An exposed phenylalanine, flanked by a second phenylalanine and a proline on the same strand, marked the binding site on the bacterial ribosome maturation factor RimM. Variants of a 66-residue, three-helix minibinder were compared at this site. All structures and binding effects were computed rather than measured, and may be mistaken.

Target sequence: MQHSDCFQLGYIAKLHGYKGEVSLFLDVTNPEDYRTLDAFFIDINGQLTPFFVKSFVLKNKGFAAVKLEGVDSENDAKVILRKSCYLPISILPELDDKHFYDHEIIGFKLIDTRFGETGIIEQVIDNSVNPLLLVMNGDKEILIPFIDGLVQKVDRKAKTLHVTSPEGLIEMYMG

Starting binder: MSPLFKGMTTKEAMFEATQMLFKAKSEEERKYVIKMMYEIFEEIIKEKRGEKVLEKFLKVKKESDQ

Backbone model:
């Protein structure tokens, strides 16, 4: 597993007690999306190292009380203290479609399952409860509603966003 | 899974491998232990969540890692 395949989940903020429990800060937009987290990676000396979650209890202000398999003493927990924690990018569509919405997809090529290559994502318009993708194809402006099930795949390596837009929508804008 | 963990449950093997990681004295030793941890992790995810979830977590099919 490489860092380029992951996004940063947060970091190990504190130790709790003497039995290896730690406090994880979730440096993400919506910590509630991670209530059922059962595994993640910790960066130990530049190596993404897999850890399995024995218990996960979300607290206030983005912190979680976490018990990890194999981390059973204060000395064990000290090894991971302040280390950055990661999850694979490949699970982002399951966690929150809104993460793509906010940060990363400006400049991506939009590829529709029916229409194919549609254009370049110029802007995400979020001024109401009806968010829109503005996609440019030459002088044509295509507005695609960001609805449930729209996004099929985000390919960060290729910088492509794969969608299934409403049938006929893209064609309407293409004239 | 490594022969070092023969006769262990996957939970026991992860505990032992994690302890080996924390006791490693060289970068080469740490890399070797991390490889073992990935092998154990693979088995745990397959047992609990199935091959589909494993592929998402590691971004490869099992046969492509062999």

In the starting model, binder helix 1 lay against the target from Gly70 to Ile80, helix 2 followed the strand from Gln47 to the exposed Phe52, and helix 3 reached the region around Pro88.

## Round 1: E51D

Predicted affinity rose with E51D, and the mutation was carried forward. Glu51, on helix 3, had no stable partner, whereas the shorter aspartate sat near the like-charged target Asp38. That contact does not explain the gain, which may have come from the accompanying shift of the binder.

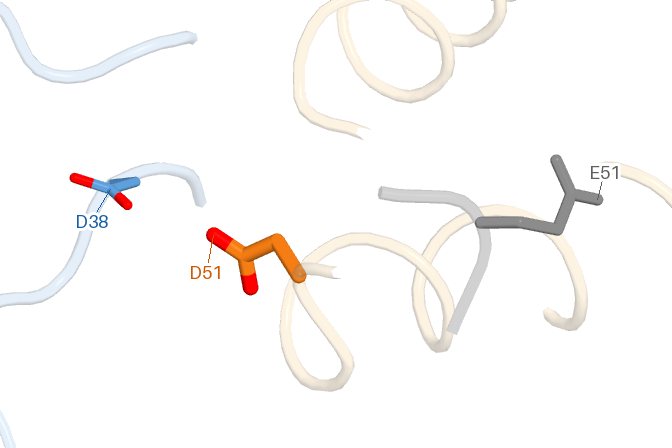
E51D beside target Asp38, with the old binder overlaid on the new pose, the old side chain gray, the new one orange and the target blue. The close-ups each come from a single predicted structure, whose polar contacts are dashed; a bond that most other predictions lack is treated as absent in the text.

## Round 2: Q19R

Q19R was predicted to be strongly unfavorable. Gln19, on helix 1, had hydrogen-bonded to the target's Gly70 backbone and to Asp76. The variant could not be placed reliably; arginine may be too long for that geometry despite its complementary charge.

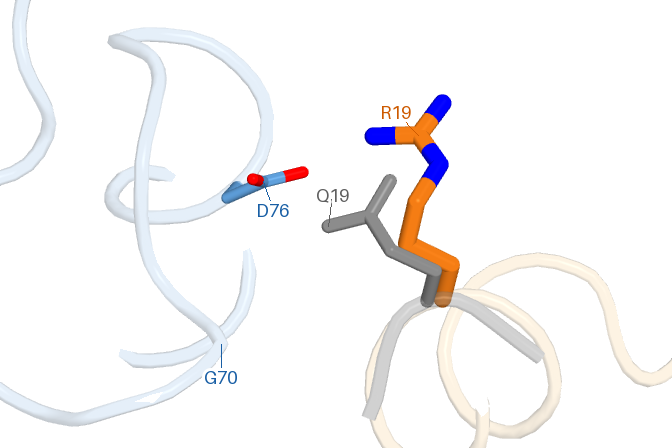
Q19R with target Gly70 and Asp76.

## Round 3: F41Y

The modelled F41Y variant appeared to bind more weakly. On helix 2, binder Phe41 had rested against target Ala39, Pro50 and Phe52. In a shifted pose, tyrosine exchanged Phe52 for the target's own Phe41, suggesting that this nonpolar patch accommodated a hydroxyl poorly.

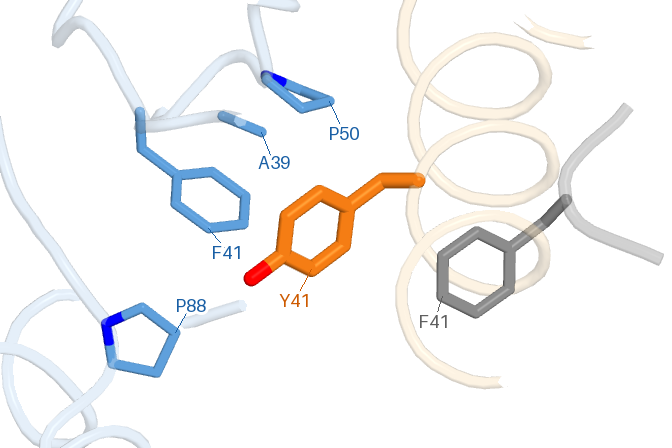
F41Y with target Ala39, Phe41, Pro50 and Pro88, the old binder overlaid on the new pose.

## Round 4: F22R

F22R gave looser predicted binding than the best design so far. Phe22, on helix 1, had covered target Phe51, Val71, Asp76 and Val79. Arginine formed a salt bridge with Asp76 but left Phe51 and Val71, and the charge pair apparently did not repay the lost hydrophobic packing.

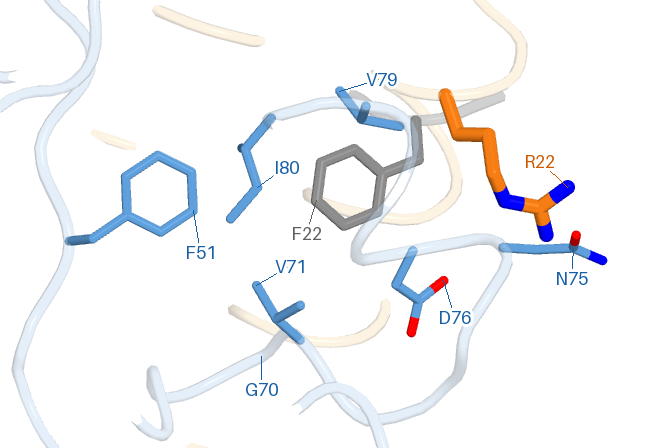
F22R with target Phe51, Val71, Asn75, Asp76 and Val79.

## Round 5: F22R and D51E

Together, F22R and D51E severely hurt predicted binding, and no dependable pose emerged. The pair removed the aromatic ring from helix 1 and restored the original glutamate on helix 3. Since F22R alone had cost less, aspartate again seemed preferable at position 51.

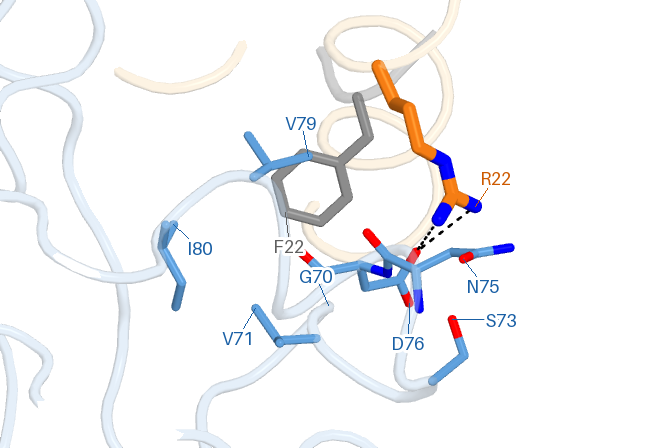
F22R with target Val71, Asp76, Val79 and Ile80.

## Round 6: Q19K and F41Y

Q19K with F41Y was unfavorable for computed binding. Lys19 kept the hydrogen bond to the target's Gly70 backbone and formed salt bridges with Asp72 and Asp76, while binder Tyr41 again lost target Phe52. The new charge pairs did not rescue F41Y, although lysine's own effect was not isolated.

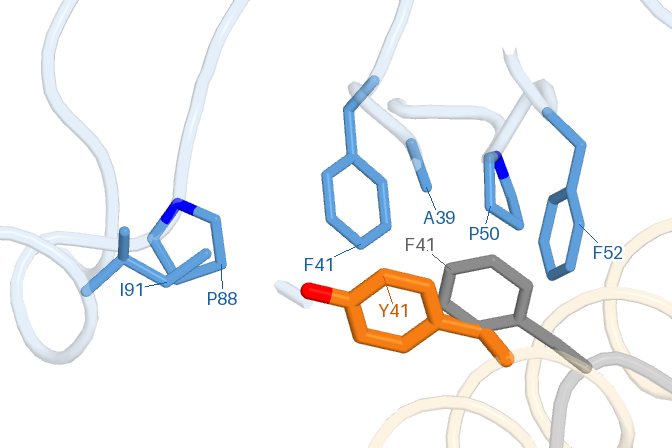
F41Y with target Ala39, Phe41, Pro50 and Phe52.

## Round 7: M37F

Predicted affinity fell sharply with M37F. Met37, on helix 2, had lain against target Thr49 and Pro50. The variant yielded no trustworthy complex, possibly because a rigid ring could not fit where flexible methionine had followed the strand.

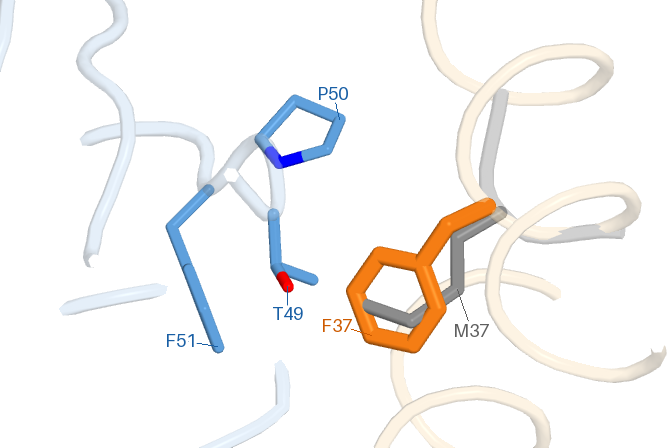
M37F with target Thr49, Pro50 and Phe51.

## Round 8: F22A and V53A

The prediction for F22A with V53A was strongly unfavorable. Binder Phe22 had covered the patch around target Val71, and Val53, on helix 3, had touched target Ile91. Trimming both probably removed too much nonpolar surface, but the pose was uncertain and their effects could not be separated.

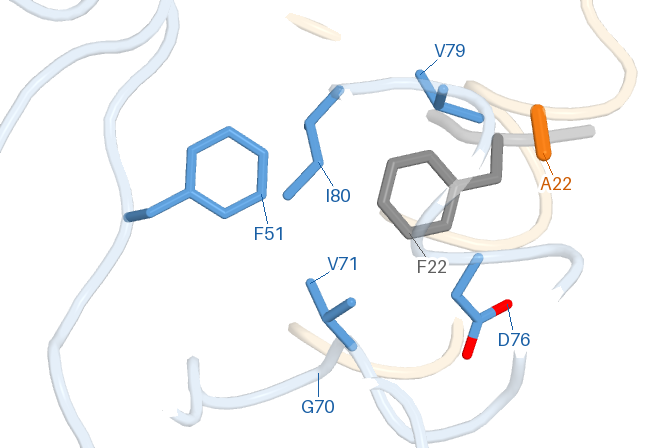
F22A with target Phe51, Val71, Asp76 and Val79.

## Round 9: K31F and F57L

Modelled with K31F and F57L, the binder seemed weaker. Position 31, on helix 2, still touched target Gln47. On helix 3, Leu57 kept target Ala39 and Pro88 and gained Ile91, but lost Phe40, Phe41 and Leu87. Poorer filling of this hydrophobic patch is a plausible cause, though neither mutation was tested alone.

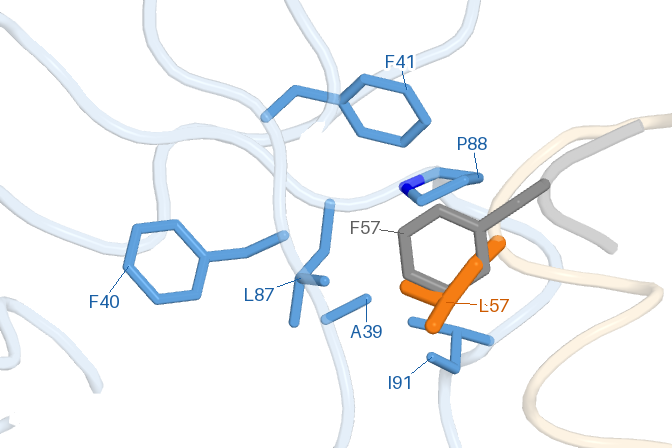
F57L with target Ala39, Phe40, Phe41, Leu87, Pro88 and Ile91.

## Round 10: Q19Y

Q19Y was expected to bind more loosely than the best design so far. Tyrosine gave up glutamine's hydrogen bonds to target Gly70 and Asp76 and found no lasting contact in return. As with arginine, a larger side chain seemed ill suited to this polar spot.

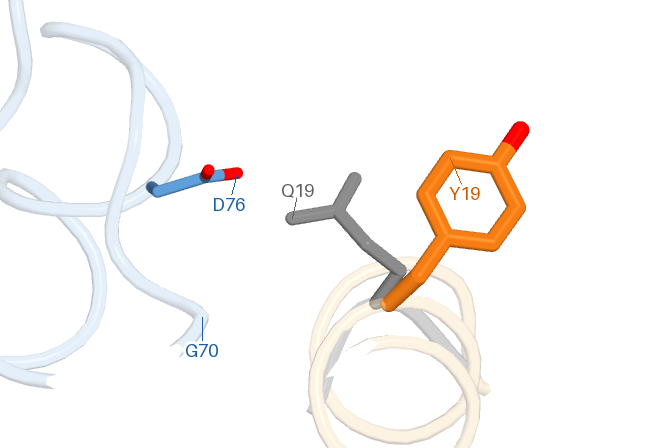
Q19Y with target Gly70 and Asp76.

## Round 11: F15K and I34H

F15K with I34H helped predicted binding, and both were retained. On helix 1, Phe15 had leaned on target Gly70 and Asp72; lysine kept Gly70 and formed a salt bridge with Glu69. On helix 2, His34 preserved isoleucine's packing against target Gln47 and Thr49 and added a hydrogen bond to the Leu48 backbone. Either polar contact, or the shifted pose, could account for the gain.

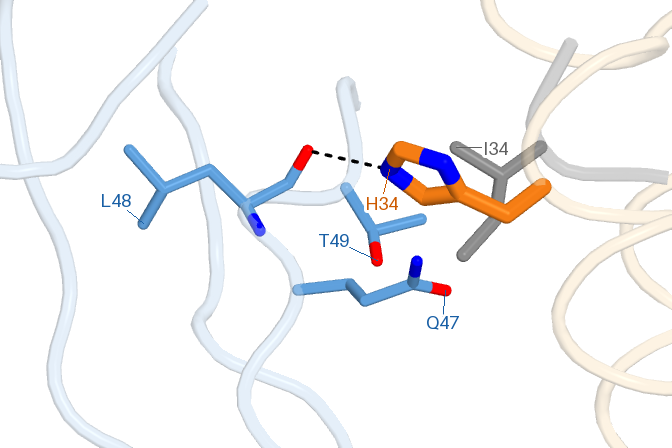
I34H with target Gln47, Leu48 and Thr49.

## Round 12: H34V and K52N

H34V with K52N was unfavorable for modelled binding. Val34 still met target Gln47 and Thr49, but its side chain could not hydrogen-bond to Leu48. On helix 3, Asn52 lost lysine's glancing contact with target Glu94. The result was consistent with a useful polar role for His34, without isolating it.

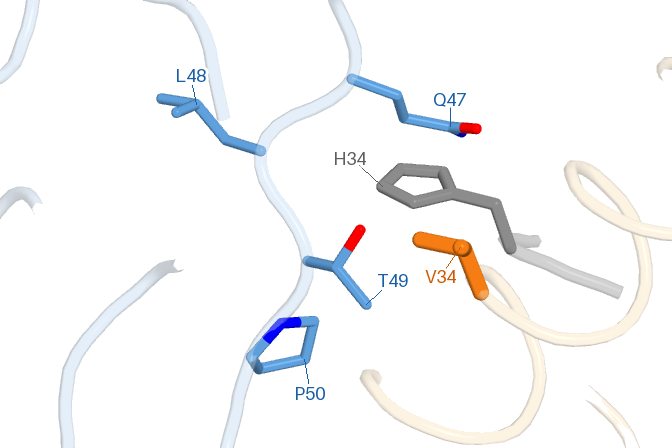
H34V with target Gln47, Leu48, Thr49 and Pro50.

## Round 13: Y38W

Predicted affinity dropped with Y38W. On helix 2, tryptophan kept tyrosine's contacts with target Met1, Phe41 and Pro50, and added packing and a backbone hydrogen bond at Leu48. These local gains do not explain the decline, though elsewhere binder Val53 and Leu54 lost contact with target Ile91 and Asp38, respectively.

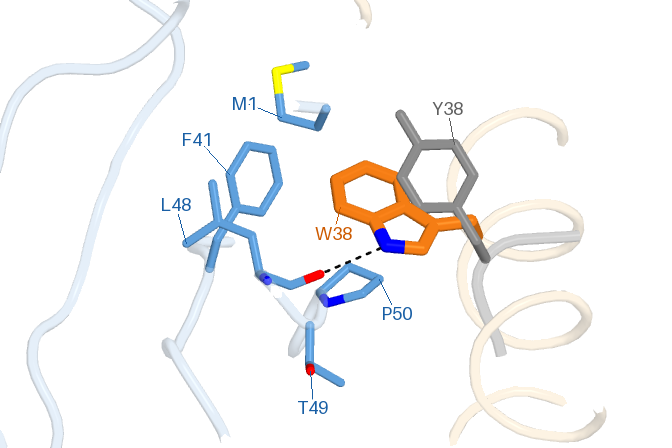
Y38W with target Met1, Phe41, Leu48 and Pro50.

## Round 14: K31D

K31D was predicted to be roughly neutral and was not kept. Lys31 had only grazed target Gln47, whereas aspartate hydrogen-bonded to it. Such a bond at the interface edge may offer little advantage over one to water.

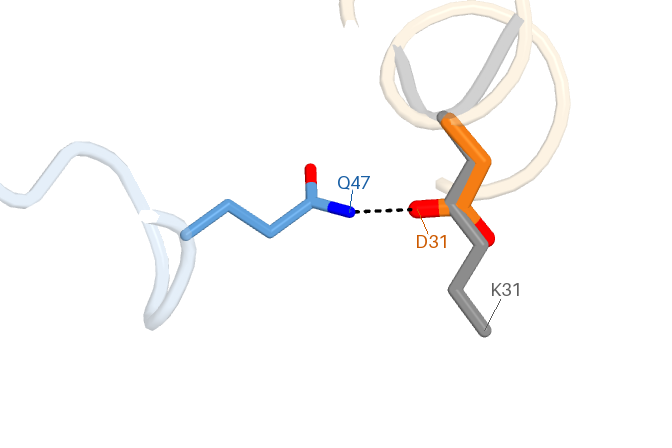
K31D with target Gln47.

## Round 15: I44H

The modelled I44H variant appeared to bind much more strongly, and the mutation was kept. Like isoleucine, His44 on helix 2 rested on target Phe52, but it also hydrogen-bonded to Asp38. A polar ring probably suited this boundary between aromatic and acidic surface. The pose also shifted, bringing binder Met14 onto target Pro50 and Phe52, while binder His34 lost its bond to target Leu48.

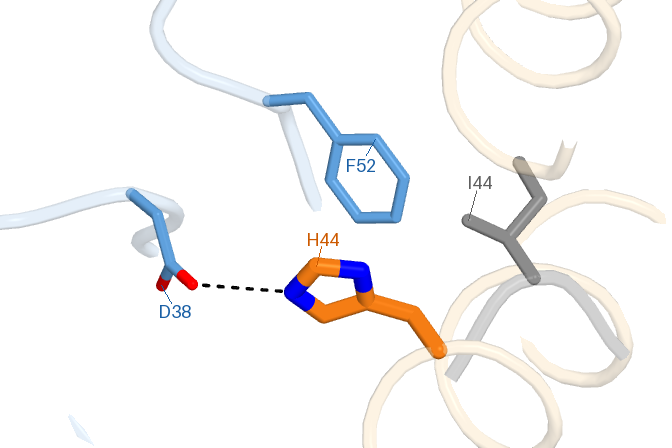
I44H with target Asp38 and Phe52.

## The final design and the preferences of RimM

The best design overall carried F15K, I34H, I44H and E51D. Its interface was modelled with confidence, and its predicted binding was far better than that of the start.

Final binder: MSPLFKGMTTKEAMKEATQMLFKAKSEEERKYVHKMMYEIFEEHIKEKRGDKVLEKFLKVKKESDQ

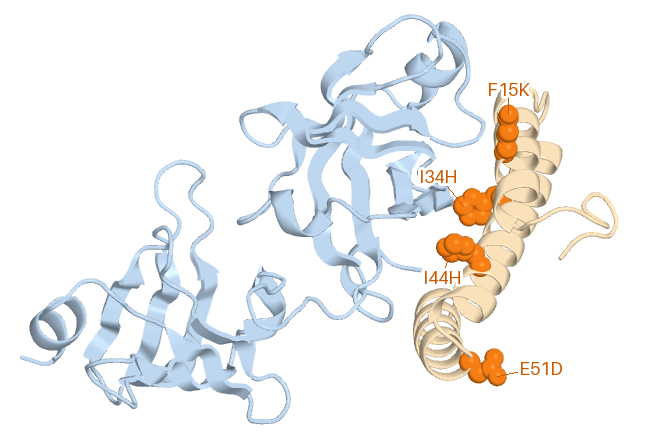
The final complex, with the target pale blue, the binder pale orange and side chains that differ from the start as orange spheres.

The predictions favored a hydrophobic core of binder residues: Phe22 against target Val71 and Val79, flexible Met37 along Thr49 and Pro50, Tyr38 and Phe41 around Pro50, and Phe57 beside Pro88, although the last was changed only in a pair.

Around that core, they favored polar side chains of fitting size: Gln19 for the target's Gly70 backbone and Asp76, and His44 for Asp38 and Phe52. Binder Lys15, near target Glu69, and His34, finally bonded to target Thr49, were supported jointly. Aspartate was preferred at binder position 51 for reasons the contacts left unclear.

The predictions disfavored arginine or tyrosine at binder position 19, loss of the ring at 22, bulkier side chains at 37 and 38, and a hydroxyl at 41. New polar contacts tended to fare best where existing packing was largely preserved, and did not by themselves ensure better predicted binding.